# A nanobody on the helical face of a response regulatory domain

The surface covered by this nanobody was largely helical, with aromatic side chains set among glutamates and small residues. It belonged to a response regulatory domain-containing protein from Bacteroidota. All structures and binding effects described here were computed, and none was measured.

Target: MEETKNIINKIKIILVDDSEAFRICMKRFLEAEFNAEIIGEAANGIEFLKLKNIFYVDVVLMDLMMPEKGGYETTFEATSKYQNVKIIAVTNQYEIAYLNEILEAGFKACVFKNNFFNEIIPTINKVMNGEYYVPDTIKI

Starting nanobody, numbered sequentially along the chain: QVQLVESGGALVQPGGSLRLSCAASGFTGGIKRSRWYRQAPGKEREWVAGMLRLGGIISYEDSVKGRFTISRDDARNTVYLQMNSLKPEDTAVYYCNVLNSGEYWGQGTQVTVSS

Here is the predicted structure of the unmutated complex.
């Protein structure tokens, strides 16, 4: 009986990506296929850092390449301010990403956009359990 | 074992300057992530500035931008916080934080800005 109550609580997610079209796709997918609630959106790191509900988020999905303030700087600042926030990098495969940069900025995981719909749900579950995830193709 | 020792805290008048140092020992491979925090009496500790070695990323809390500068000396394994145009609201104990394979804190250095 206690076990079934856990299904009711949605995972609270903030989406940070400069593509409105991609944010719409992510939101529709996550709300339809995962027990998630999108509690905020931002088009860049500056907008994200101004959101008043960051403290309540379970997971942030963060694009690396954004105008104004990119994903690395934003994540480093956010994890410095909110030490328990969990942030997943969501980035294009053709962007160069190194494992130590991902980890050093404070990301818990990295998912490529071209594999987002296959990987994001298992990745969120790993991150919520205190695990890390990066694709095997991330350079060392 | 890793040790962080802050120094440079002092009493200074408004508009004055101070340079804080955080000497790190026991790290292999140098400092990768360094941050400064401060805690005023009766308040929670707050982030002030940070430096991520890889990629050259430096970030500041809005209230100190343009007044504070974080830097480092890799040869001495030391992180600095140059504080200019100091205000009474900058009064706090300042803590150095390093996050490499683990998270480490110094014991703090007191900065007091008062006439």
């Amino acid at each position: 009986m206690e076990e079934t109550k856990n299904i009711i609580n949605k995972i609270k997610i903030i989406l940070v990506d400069d593509s409105e079209a991609f944010r719409i796709c992510m939101k529709r997918f996550l709300e339809a296929e995962f027990n998630a609630e999108i509690i905020g959106e931002a088009a860049n790191g500056i907008e994200f850092l101004k959101l008043k509900n960051i403290f309540y988020v379970d997971v942030v999905l963060m694009d690396l390449m954004m105008p104004e303030k990119g994903g690395y700087e934003t994540t480093f600042e956010a994890t410095s301010k909110y030490q328990n926030v969990k942030i997943i990098a969501v980035t294009n495969q053709y962007e160069i990403a190194y494992l130590n940069e991902i980890l050093e900025a404070g990301f818990k995981a990295c998912v490529f956009k071209n594999n987002f719909f296959n990987e994001i749900i298992p990745t969120i579950n790993k991150v919520m359990n205190g695990e890390y995830y990066v694709p095997d193709t991330i350079k060392i | 074992q890793v040790q962080l020792v802050e120094s440079g805290g002092a009493l200074v008048q408004p508009g004055g300057s101070l340079r804080l140092s955080c000497a790190a020992s026991g790290f292999t491979g140098g400092i990768k992530r360094s941050r400064w925090y401060r805690q005023a009496p009766g308040k929670e500790r707050e982030w002030v500035a940070g430096m991520l070695r890889l990629g050259g990323i430096i970030s500041y809390e809005d209230s100190v931008k343009g007044r504070f500068t974080i830097s480092r000396d890799d040869a001495r394994n030391t992180v600095y916080l140059q504080m200019n145009s100091l205000k009474p609201e900058d009064t706090a104990v300042y803590y150095c934080n390093v996050l490499n394979s683990g998270e480490y804190w110094g014991q703090g250095t007191q900065v007091t800005v008062s006439s």

The site comprised two stretches of the target, Y72 to K81 and N100 to G106. The binder approached them with CDR1, CDR2 and the framework residues Y37, W47 and E61. Each variant was made from, and compared with, the best design so far, called the reference.

## 1. R33→K

In this binder, R33→K was predicted to leave binding about the same. In CDR1, R33 had packed against target E104 and hydrogen-bonded to its backbone. Lysine, also long and positive, kept that bond and leaned on target F76 instead, apparently an even exchange. The starting design remained the reference.

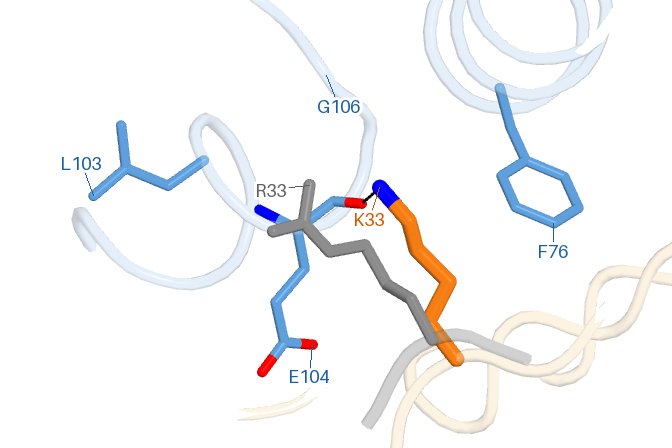
R33→K near target F76 and E104, with the old side chain gray, the new one orange and target residues blue. Dashes in these pictures mark polar contacts in a single prediction; the text counts only contacts that most of the models share.

## 2. R33→N + L52→Q

Modeling suggested that, upon R33→N + L52→Q, the binder lost affinity. N33 kept the bond to the target's E104 backbone. In CDR2, L52 had lain against target F76, E104 and A105, whereas the polar glutamine kept only F76 and bonded to the Y72 backbone.

Binder Y37 and L99 gained contacts while W47, I57 and S59 lost some, suggesting a shifted interface. The cost could not be assigned to either mutation, and both were dropped.

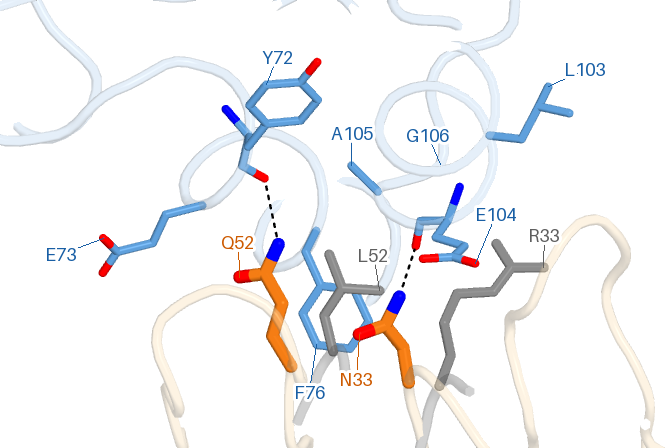
R33→N + L52→Q among target Y72, F76, E104 and A105.

## 3. R53→S

R53→S yielded a binder expected to grip the target about as firmly as the reference. Neither side chain at this CDR2 position made steady contact with the target, consistent with the lack of effect. The reference stayed unchanged.

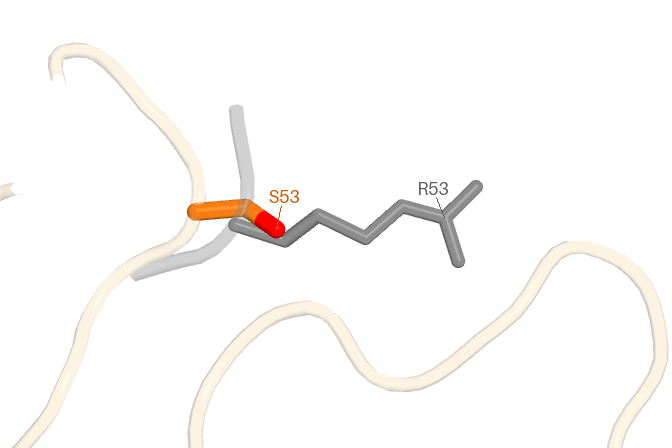
R53→S, with no target residue close enough to be drawn.

## 4. L52→P

As a result of L52→P, predicted affinity fell sharply. No reliable binding arrangement emerged, so the new contacts were unknown. Proline lacks leucine's reach toward target F76, E104 and A105 and also constrains the backbone, either of which could have mattered. Leucine was kept.

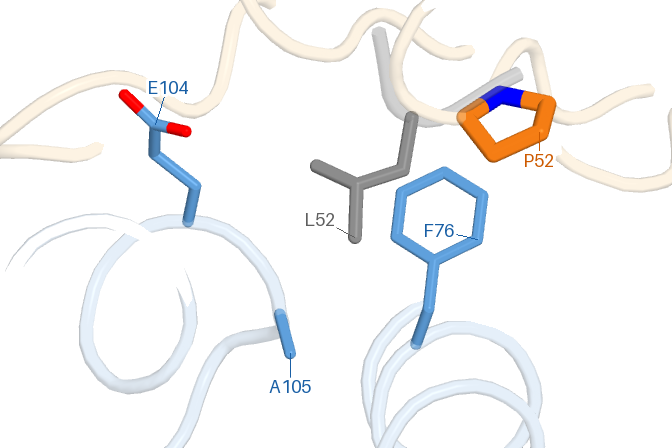
L52→P beside target F76, E104 and A105.

## 5. L52→F + S59→P

Between the reference and the L52→F + S59→P variant, the better predicted binder was the reference, by far. The variant could not be placed on the target with confidence. It enlarged the side chain facing target F76 and removed the CDR2 hydroxyl that had bonded to target E77, but this pair alone could not separate those effects.

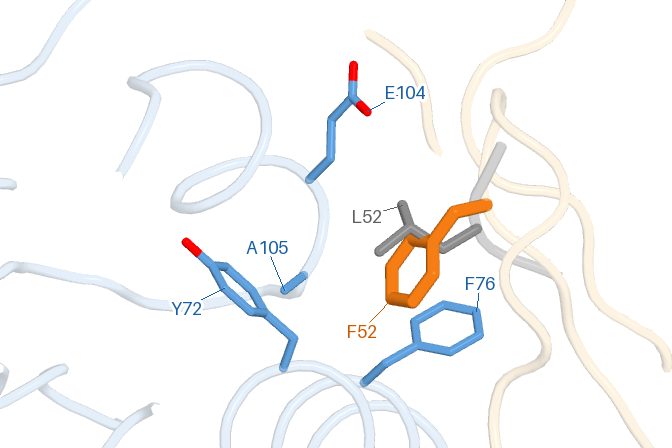
L52→F near target Y72, F76, E104 and A105, with the variant laid onto the earlier design's pose.

## 6. L52→F

On its own, L52→F greatly reduced predicted binding and was discarded. Phenylalanine still touched target F76 and A105 but lost leucine's contact with E104. Hydrophobic character was evidently not enough, and the broad, flat ring probably fitted this spot poorly. A large loss therefore did not require S59→P.

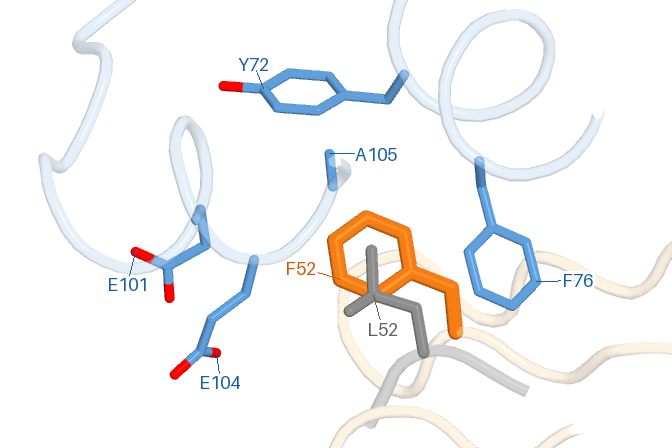
L52→F among target Y72, F76, E104 and A105.

## 7. G50→A

Upon G50→A, the modeled binder lost affinity. Glycine in CDR2 had only grazed target F76, and the added methyl group pressed against it. Binder S59 gained packing on target E77, but L52 lost its contact with target A105. The methyl may have acted as a wedge, so that filling one gap opened another. Glycine stayed.

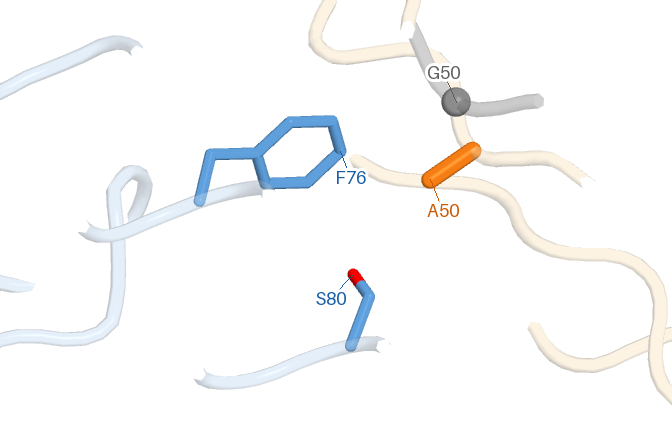
G50→A beside target F76 and S80.

## 8. G50→W + I57→H

G50→W + I57→H gave a binder predicted to hold the target far less firmly, with no dependable bound structure. Tryptophan probably crowded target F76, while histidine replaced a nonpolar CDR2 side chain that had rested on target Y72 and E73. Either could have been responsible, and neither was kept.

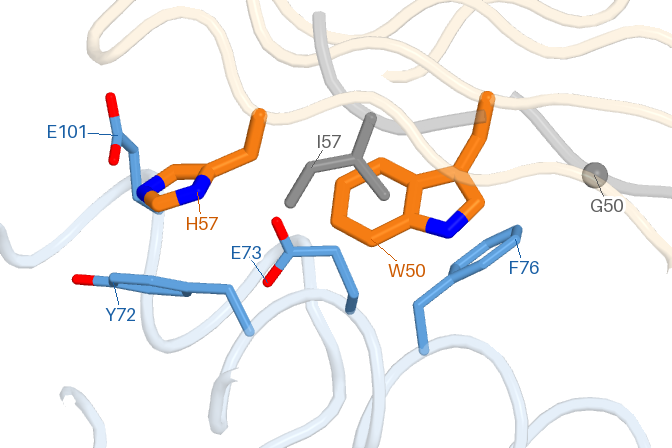
G50→W + I57→H near target Y72, E73 and F76.

## 9. S59→N

With S59→N, computed affinity was lost. Serine had hydrogen-bonded to target E77, whereas the longer asparagine bonded to target E73 and merely packed against E77. Hydrogen bonds depend on distance and angle, and the new one was apparently a poorer substitute. Serine was retained.

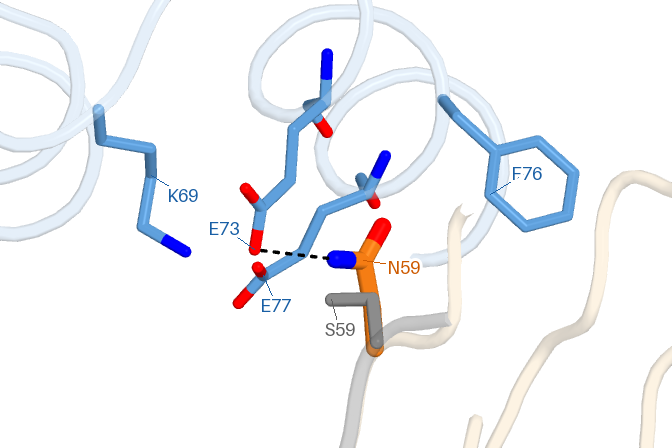
S59→N beside target E73 and E77.

## 10. I57→N

Of the reference and the I57→N variant, the reference was the much stronger predicted binder. Isoleucine had covered target Y72 and E73, but with asparagine the complex could not be modeled reliably. An amide is costly to withdraw from water, so this position plausibly needed a nonpolar surface, a reading that also fitted the histidine in variant 8.

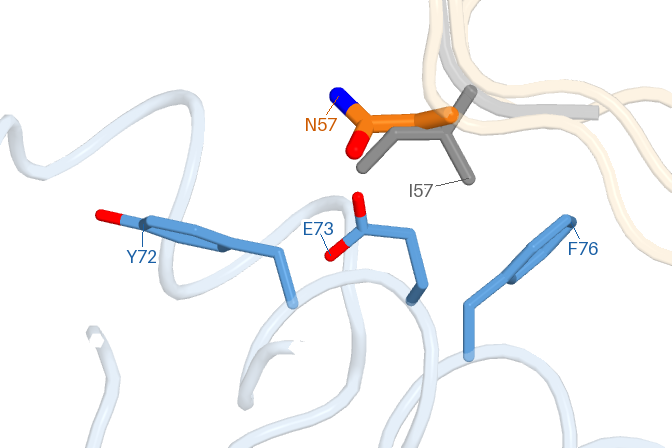
I57→N near target Y72, E73 and F76.

## 11. L52→G

In this binder, L52→G strongly reduced predicted binding. Glycine only brushed target F76 and E104 and no longer reached A105. The backbone of binder R53 gained a bond to E104, and binder I57 met F76, but these adjustments seemingly could not replace the missing side chain. The reference stood.

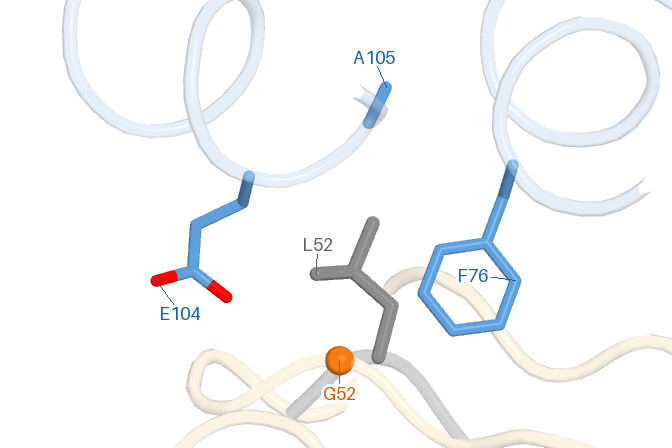
L52→G beside target F76, E104 and A105.

## 12. R33→F

Modeling indicated that, upon R33→F, the binder lost much of its affinity, and no trustworthy complex was obtained. Arginine, lysine and asparagine had all bonded to the target's E104 backbone. Phenylalanine has no side-chain donor and is rigid and bulky, which could explain the loss. Arginine stayed.

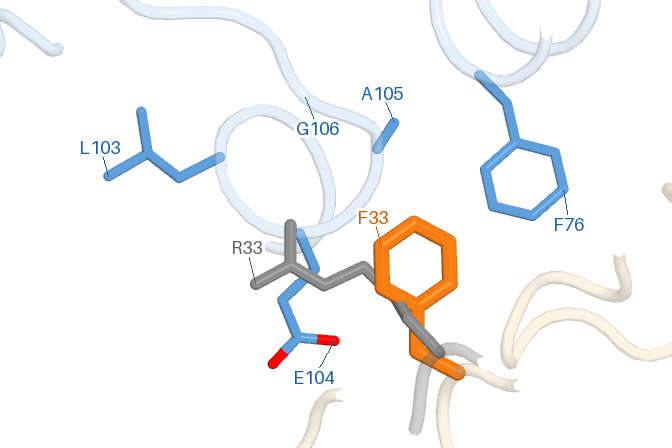
R33→F near target F76, L103, E104 and G106.

## 13. R35→P

R35→P produced a binder expected to grip less firmly than the reference. This CDR1 arginine had stretched across target F76 and S80, while proline made only glancing contact with S80. Binder R33 gained a hydrogen bond to target T79, apparently too little to offset the lost packing or any backbone strain. The mutation was dropped.

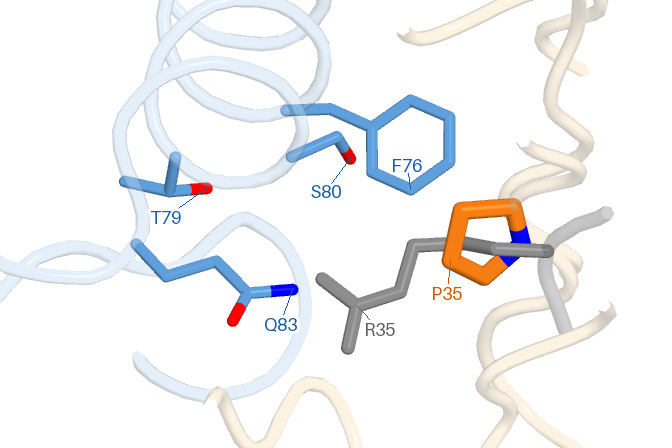
R35→P near target F76, T79 and S80.

## 14. L54→F

As a result of L54→F, predicted affinity was gained. The CDR2 leucine had touched target N100 and E101. Phenylalanine kept E101 and exchanged N100 for Y72, thereby bridging the two stretches of the site. Contact between aromatic rings probably supplied the benefit, and this variant became the reference.

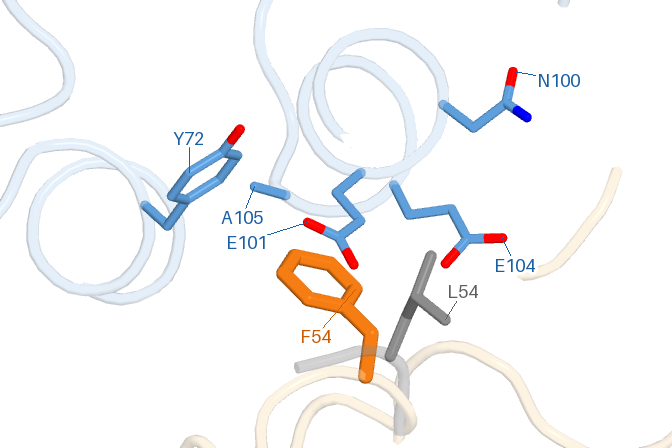
L54→F among target Y72, N100 and E101.

## 15. S34→A + R53→S

Of the F54 reference and its S34→A + R53→S variant, the better predicted binder was the variant, by a wide margin. In CDR1, A34 only skimmed target F76, as serine had. S53, unlike the arginine before it, engaged target E104, hydrogen-bonding through both backbone and side chain. The backbone of binder R33 also bonded to E104, and L99 in CDR3 packed against it. Binder R35 gained a bond to target T79, while binder K32 lost its salt bridge with E104.

A closer network around the glutamate probably outweighed that lost ion pair. However, R53→S alone had been neutral in the starting design and S34→A was never tried alone, so neither could take sole credit. Both joined F54 in the new reference.

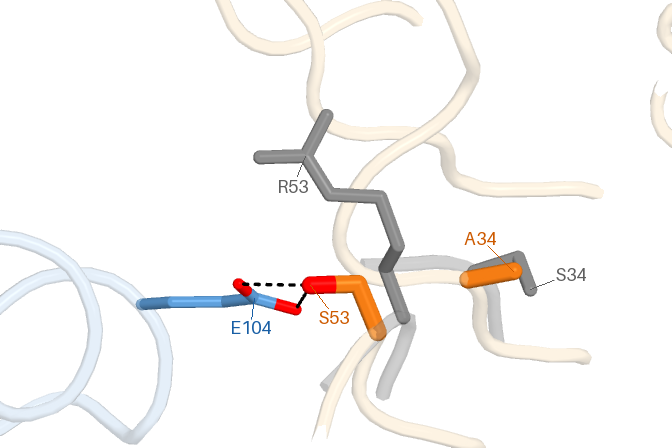
S34→A + R53→S, shown with target E104.

## 16. F54→Y

In this binder, F54→Y sharply reduced predicted binding. In the new reference, F54 lay against target Y72, E101 and E104, but tyrosine kept only E101. The backbone bonds from binder R33 and S53 to E104 also disappeared. The added hydroxyl may have displaced the ring and disturbed the neighboring network. Phenylalanine was kept.

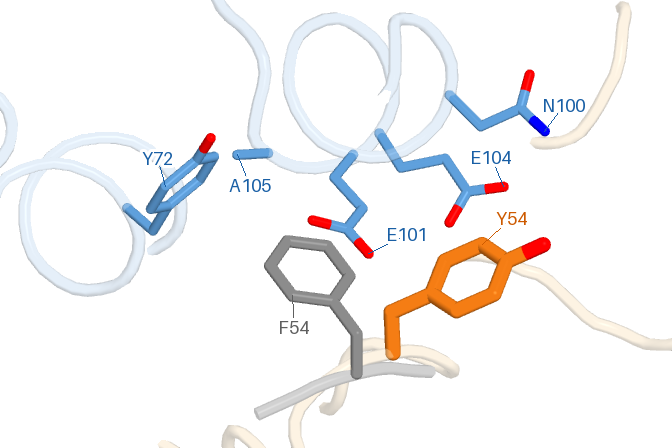
F54→Y among target Y72, E101 and E104.

## 17. L52→I

Modeling suggested that, upon L52→I, the binder lost a great deal of affinity. Isoleucine touched target F76 and E104 but missed A105. Binder R33 stopped packing on E104, and the backbones of R33 and S53 no longer bonded to it. Because the two side chains are isomers, the likely cause was shape, with isoleucine branching closer to the backbone. The reference was unchanged.

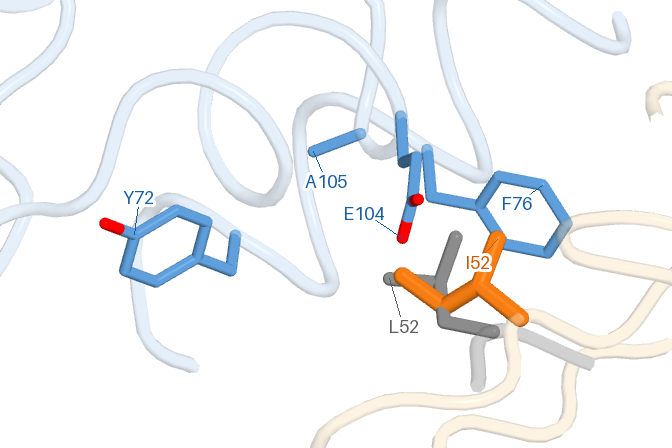
L52→I beside target F76, E104 and A105.

## What the predictions favored

The best design was variant 15, carrying S34→A + R53→S + L54→F. It was predicted to bind far better than the starting nanobody, through a confidently modeled interface.

Final nanobody: QVQLVESGGALVQPGGSLRLSCAASGFTGGIKRARWYRQAPGKEREWVAGMLSFGGIISYEDSVKGRFTISRDDARNTVYLQMNSLKPEDTAVYYCNVLNSGEYWGQGTQVTVSS

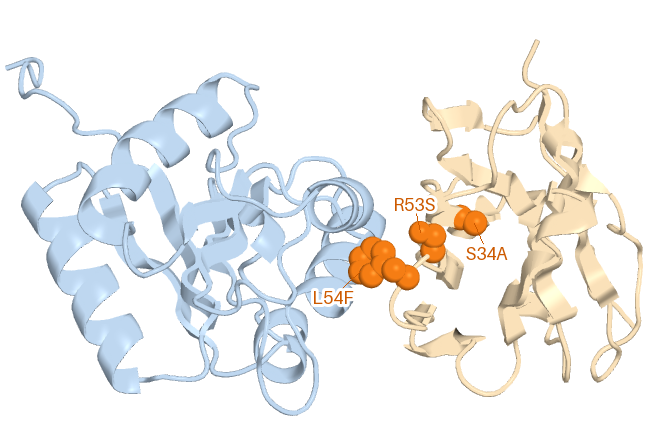
The final complex, with the target pale blue, the binder pale orange and the side chains that differ from the start as orange spheres.

The predictions favored close nonpolar packing from CDR2: leucine at binder position 52 against target F76, E104 and A105, phenylalanine at 54 across Y72, E101 and E104, and isoleucine at 57 beside E73. Glycine at 50 appeared to leave room for F76.

Target E104 was best served by hydrogen bonds from binder R33 and S53, the latter in a design also carrying A34 and F54, with L99 packed alongside. Position 33 suited a long hydrogen-bond donor, and lysine matched arginine in the starting design. Binder R35 covered target F76 and bonded to T79 and S80, while framework Y37 and W47, never varied, held the region around S80.

The changes to avoid were any tested replacement of L52, added bulk at 50, tyrosine at 54, polar residues at 57, asparagine at 59, phenylalanine at 33 and proline at 35. On this modeled surface, even a methyl group, a hydroxyl or a shifted branch was enough to weaken predicted binding.